The target is the glycan binding protein Y3-like domain-containing protein from Monilinia vaccinii-corymbosi.

Target sequence: MKLFNLSIFTVLSLTSSTAHADCFTTGYVGVPSLAYNQIEKICGEDLAGNLAINLSKGKCLPLQSFHYDFTIYNLKKGQNSLSVGDCVAYMKKQIACSRGGDTSYSNIGWRFVADPNAGDCLH

Starting nanobody, numbered sequentially along the chain: QVQLQESGGGLVQPGGSLRLSCAASGFTVSTYIMGWFRQAPGKEREFVAASLGYLDIKNYADSVKGRFTISTDNAKNTVYLQMNSLNSGDTAVYYCAAGSPSYWVLGDPNSYDYWGQGTQVTVSS

Computed backbone of the complex, before any changes:
């Protein structure tokens, strides 16, 4: 039946439900919703843009009783540019892990880490 | 008062080793970005190595990767740079630097708020 085949083709849930992230199995349990509210601002102001070879950058997001440490690493053998949209999309995959995540994406040359930790950003 | 004091520089033959130390006061080395930079005469200051201890992050410039190791001794609040297989291109003044973990770009000198006075390393036969 053609309608069944078309429905199967158009169920693109595989793209949203197959999000790849390497979740931490230990460590502080974060609150993804609190980080989601802030990640567009952090990506737009701090993390997106150009990053030279061998560099990484990070931003600490202070929350009331804990914080998230966000880090990106340039994996390319030269300068690499990260769009705000990609920063948000890939970092959200790490935030979705209850203890955070640390995932390298060789196809785009970026590694994203979202790491909830106890205490404030200056400890 | 935040202070950084480097030591351990000197004259060494090619292929030799040195260990630089950076004693810190006024903050905890494991919670700050700690970096080593170097400057040869007539050249721009260049990144060598950096760490952020509580996230277990370390990075090295390509020219020193595999030869140099950054480490910390939290009890002494001190950062080390172990330099092995030294060559004439490593001759420079080496600076210890420290920066806030709130926002940072790991090899960018502008991410570091505090700098030591430097220690000379000279590699010659």
């Amino acid at each position: 039946m053609k309608l069944f085949n078309l429905s199967i083709f158009t169920v693109l849930s595989l793209t949203s439900s197959t999000a790849h992230a390497d979740c931490f199995t230990t460590g502080y349990v974060g609150v993804p919703s609190l980080a989601y509210n802030q990640i567009e601002k952090i990506c737009g102001e701090d993390l997106a843009g150009n990053l030279a070879i061998n560099l990484s950058k990070g931003k600490c997001l202070p929350l009331q009783s804990f914080h998230y440490d966000f880090t990106i690493y340039n994996l390319k053998k030269g300068q690499n540019s990260l769009s705000v949209g990609d920063c948000v999309a890939y970092m959200k995959k790490q935030i979705a892990c209850s203890r955070g995540g640390d995932t390298s994406y060789s196809n785009i040359g970026w590694r994203f880490v979202a790491d909830p930790n106890a205490g404030d950003c200056l400890h | 008062q935040v202070q950084l004091q480097e030591s351990g520089g000197g004259l060494v033959q090619p292929g030799g080793s040195l260990r630089l130390s950076c004693a810190a006061s006024g903050f905890t080395v494991s919670t700050y970005i700690m970096g080593w930079f170097r400057q040869a005469p007539g050249k721009e200051r260049e990144f060598v190595a950096a760490s952020l201890g509580y996230l277990d992050i370390k990075n090295y410039a390509d020219s020193v990767k595999g030869r140099f190791t950054i480490s910390t001794d939290n009890a002494k609040n001190t950062v080390y740079l172990q330099m092995n297989s030294l060559n004439s291109g490593d001759t420079a003044v080496y600076y210890c630097a420290a920066g806030s973990p709130s926002y940072w770009v790991l090899g960018d000198p502008n991410s570091y708020d505090y700098w030591g006075q430097g220690t000379q390393v000279t590699v010659s036969s």

All structures and outcomes below are computed by a structural model, and none has been checked by experiment.

## Variant 1: positions 31 and 59

Mutating T to N at position 31 (CDR1) and N to L at position 59 (CDR2) greatly reduces predicted binding. In the starting design, our incumbent, T31 rests against target H123 and N59 hydrogen-bonds to the backbone of target N54. Leucine's side chain cannot make that bond, but with two mutations and no reliable pose, neither can be singled out.

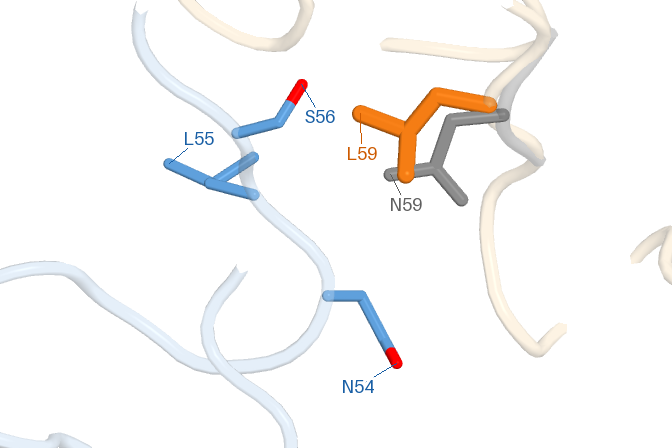
N to L at position 59 beside target N54, L55 and S56, with the old side chain gray, the new one orange and target residues blue. In every panel, a dashed line is a polar contact in that particular model; some don't hold up in repeat predictions, and the text doesn't count them.

## Variant 2: position 103

Y to D at position 103 (CDR3) is predicted to be very damaging. Y103 lies against target D46 and K59 and hydrogen-bonds to the D46 backbone. The variant's placement is uncertain, but aspartate plausibly offers too little surface and brings a negative charge near D46.

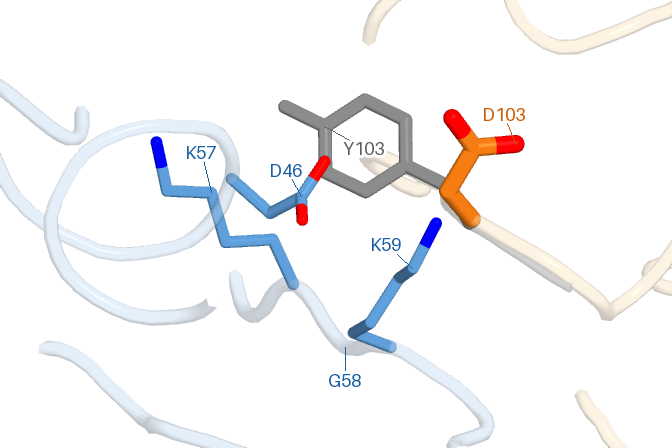
Y to D at position 103, with target D46, K57, G58 and K59.

## Variant 3: position 105

V to L at position 105 (CDR3) is predicted to impair binding severely. V105 touches target K57. Leucine may fit poorly because it is longer and branches differently, though there is no dependable pose to confirm this.

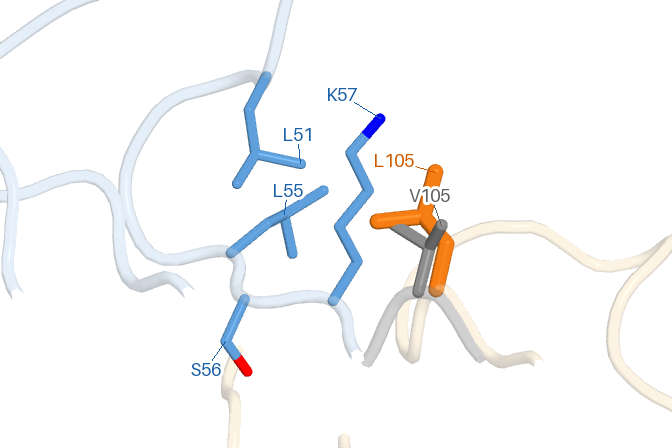
V to L at position 105, with target L51, L55, S56 and K57.

## Variant 4: position 103

With Y to F at position 103, predicted binding is essentially unchanged, and the incumbent stays. Phenylalanine loses the hydrogen bond to the target D46 backbone but still covers D46 and K59. Taken with the aspartate result, this suggests the ring matters more than the hydroxyl.

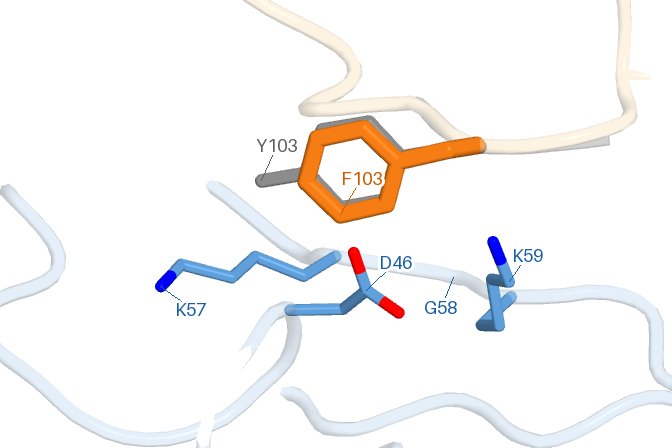
Y to F at position 103, with target D46, K57, G58 and K59.

## Variant 5: positions 54 and 102

Combining Y to F at position 54 (CDR2) with S to R at position 102 (CDR3) reduces predicted binding. Y54 hydrogen-bonds to target D69 and touches D69 and H123, while S102 pairs backbone to backbone with target C60. Losing the tyrosine hydroxyl could be the cost, but the mutations are confounded and the pose is unresolved.

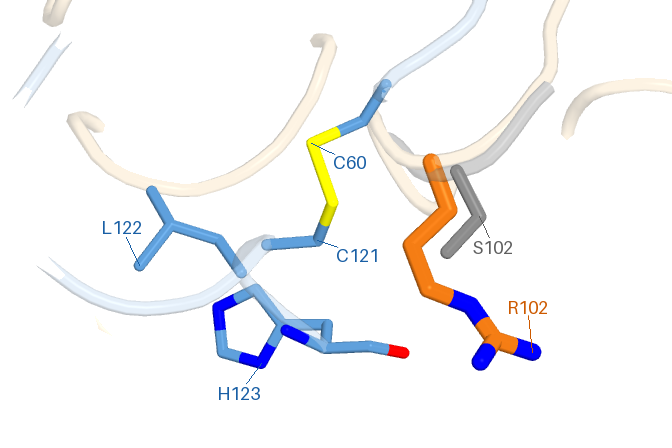
S to R at position 102, with target C60, C121, L122 and H123.

## Variant 6: position 57

Predicted binding falls sharply with I to Y at position 57 (CDR2). I57 sits against T71 and Y73 on a target strand. A large ring may crowd this spot, although the model cannot place the variant with confidence.

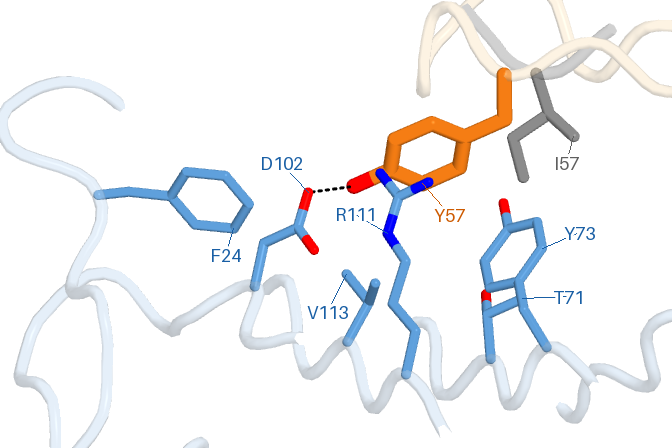
I to Y at position 57, with target residues including T71 and Y73.

## Variant 7: position 105

V to A at position 105 is predicted to impair binding. Alanine still reaches target K57, and framework D62 gains contact with target I53, so the contacts do not explain the decline. The smaller side chain may simply fill the space less well.

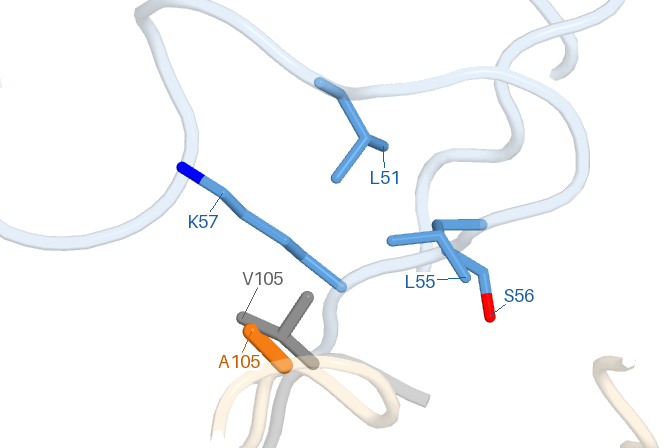
V to A at position 105, with target L51, L55, S56 and K57.

## Variant 8: position 106

L to F at position 106 (CDR3) is predicted to be tolerated, without a gain, and is not kept. Both residues hydrogen-bond to target S56 through the backbones, an interaction that needs no particular side chain.

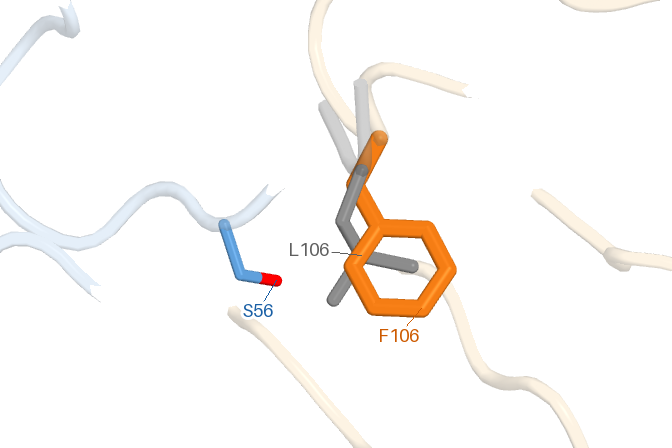
L to F at position 106, with target S56.

## Variant 9: position 55

For L to A at position 55 (CDR2), predicted binding is much reduced. The binder's L55 leans on target D69. Trimming it to a methyl probably removes useful packing, though no trustworthy pose emerges.

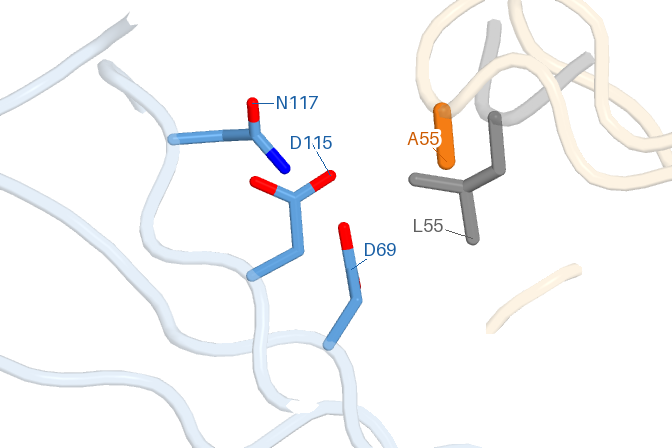
L to A at position 55, with target D69, D115 and N117.

## Variant 10: position 54

Y to L at position 54 is predicted to be highly damaging. Leucine lacks both the hydroxyl that bonds to target D69 and the ring that lies against D69 and H123. The pose is again uncertain, so which loss matters more remains open.

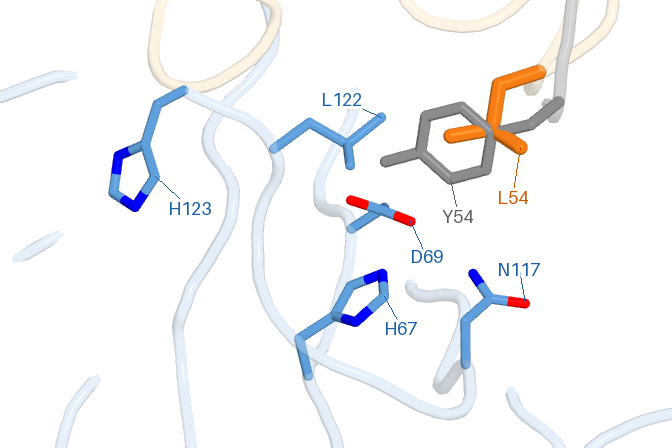
Y to L at position 54, with target H67, D69, N117, L122 and H123.

## Variant 11: position 105

V to P at position 105 greatly reduces predicted binding. Valine's contact with target K57 falls between the backbone bonds from W104 to target G58 and from L106 to target S56. Proline might distort this pairing, but no convincing pose is available to show it.

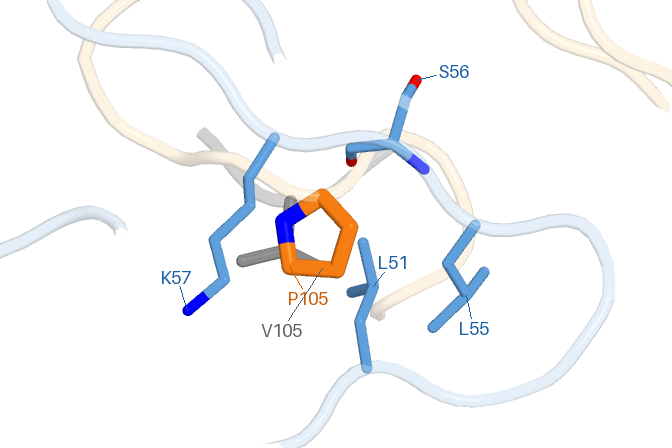
V to P at position 105, laid onto the earlier design's pose, with target L51, L55, S56 and K57.

## Variant 12: position 53

G to T at position 53 (CDR2) leaves predicted binding about the same, so it is not adopted. Neither residue consistently touches the target. Elsewhere, T31 reaches target L122 and Y32 bonds to the target H123 backbone, while Y54 stops packing against target D69. These shifts may offset each other.

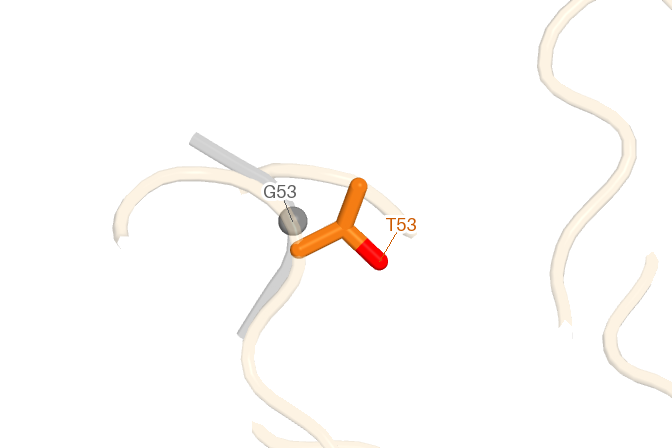
G to T at position 53, with no target residue close enough to draw.

## Variant 13: positions 102 and 105

S to R at position 102 together with V to D at position 105 is predicted to improve binding, and this variant becomes the incumbent. R102 keeps the backbone bond with target C60 and adds contact with target L122. D105 lies against target K57, where a negative charge could be favorable, although no salt bridge is modelled.

Binder W104 trades target S56 and T71 for K59, D62 meets target I53, and Y103 loses its bond to target D46. Neither mutation is tested alone, so the credit belongs to the pair. Still, variant 5 evidently does not rule out arginine at 102.

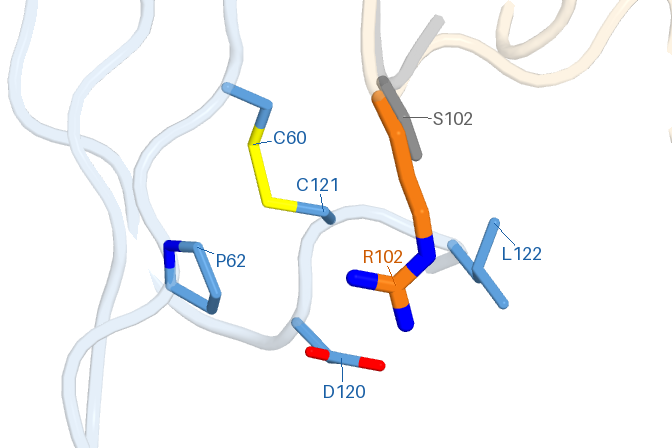
S to R at position 102, with target C60, P62, D120, C121 and L122.

## Variant 14: positions 55 and 102

L to K at position 55 plus R to L at position 102 reduces predicted binding. K55 retains leucine's contact with target D69 and adds salt bridges to D69 and D115. L102 keeps the target C60 bond and L122 contact, and also touches C121, while W104 returns to its earlier partners. These contacts do not account for the loss, which cannot be assigned to either mutation. New salt bridges do not guarantee a better design.

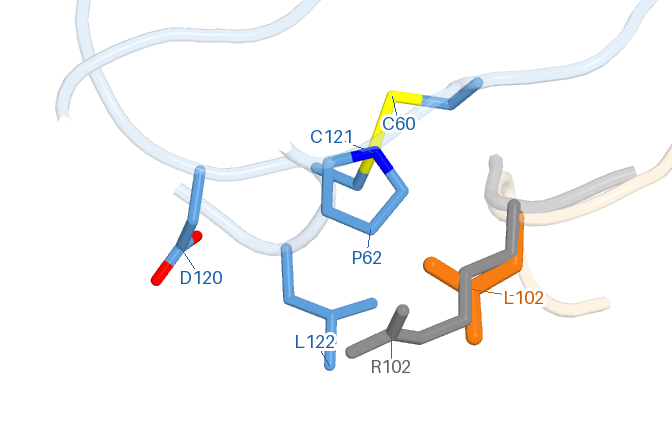
R to L at position 102, with target C60, P62, D120, C121 and L122.

## Variant 15: position 106

On the current incumbent, L to F at position 106 is predicted to be advantageous, and it is carried forward. Both residues only graze target S56, so the contacts offer no explanation. The same mutation is neutral in variant 8, suggesting that its effect depends on the loop now carrying R102 and D105.

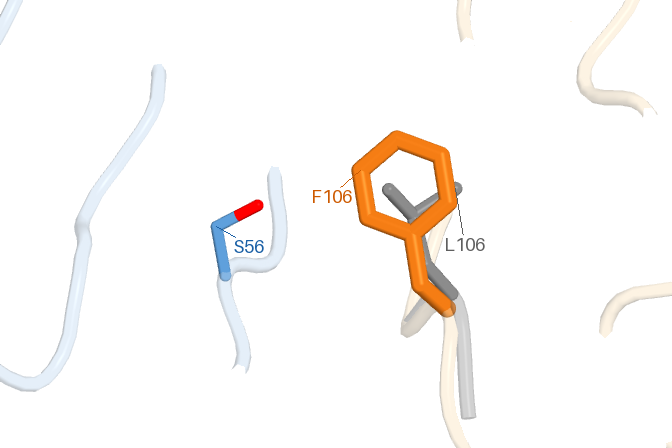
L to F at position 106, with target S56.

## Variant 16: position 52

Predicted binding is improved by L to F at position 52 (CDR2), giving a new incumbent. Leucine has no consistent target contact, whereas the phenyl ring reaches target L122. Binder Y54 also settles against L122, giving up its hydrogen bond to target D69. Meanwhile, P101 touches target H123 and T31 hydrogen-bonds to it. The gain plausibly comes from enclosing the target's C-terminal end more fully.

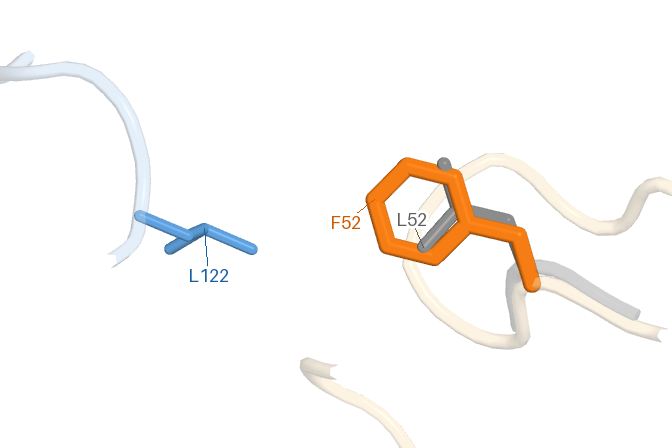
L to F at position 52, with target L122.

## Variant 17: position 101

P to E at position 101 (CDR3) is predicted to be damaging and is discarded. Proline nestles against target L122 and H123, while glutamate makes no lasting contact. R102 gains contact with H123 but loses its bond to the L122 backbone, and F106 loses its backbone bond with target S56. Proline probably supplies both nonpolar surface and a loop shape that supports these bonds.

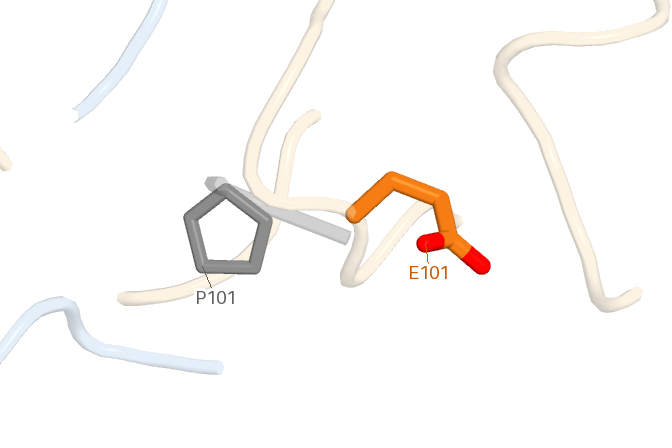
P to E at position 101, with the old binder laid onto the new pose and no target residue close enough to draw.

## What this target wants

The best design is variant 16, with F52, R102, D105 and F106. Its predicted binding is much improved over the start, and its interface is modelled with confidence.

Final sequence: QVQLQESGGGLVQPGGSLRLSCAASGFTVSTYIMGWFRQAPGKEREFVAASFGYLDIKNYADSVKGRFTISTDNAKNTVYLQMNSLNSGDTAVYYCAAGSPRYWDFGDPNSYDYWGQGTQVTVSS

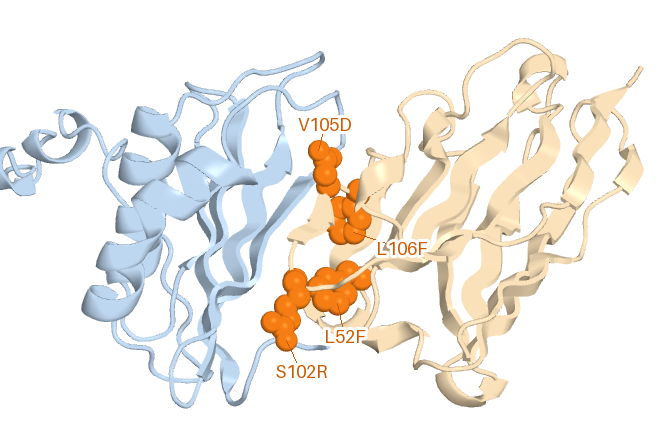
The whole final complex, with the target pale blue, the binder pale orange and side chains that differ from the start as orange spheres.

The predictions favor a CDR3 that pairs with the target's strand, through backbone bonds from binder 102, 104 and 106 to target C60, G58 and S56. Along it they favor an aromatic at 103 against target D46 and K59, and aspartate at 105 beside target K57, tested only together with R102. Phenylalanine at 106 helps in that setting. W104 covers target K57 to K59 but is never varied.

At the target's C-terminus, they favor nonpolar rings around L122, supplied by binder F52, Y54 and P101, with R102 bonding to the L122 and H123 backbone. In the final model, Y54 also bonds to target H67. Medium-sized aliphatic residues appear to suit binder positions 55 and 57, against target D69 and Y73.

The predictions argue against leucine at 54, alanine at 55, tyrosine at 57, glutamate at 101, aspartate at 103, and leucine, alanine or proline at 105.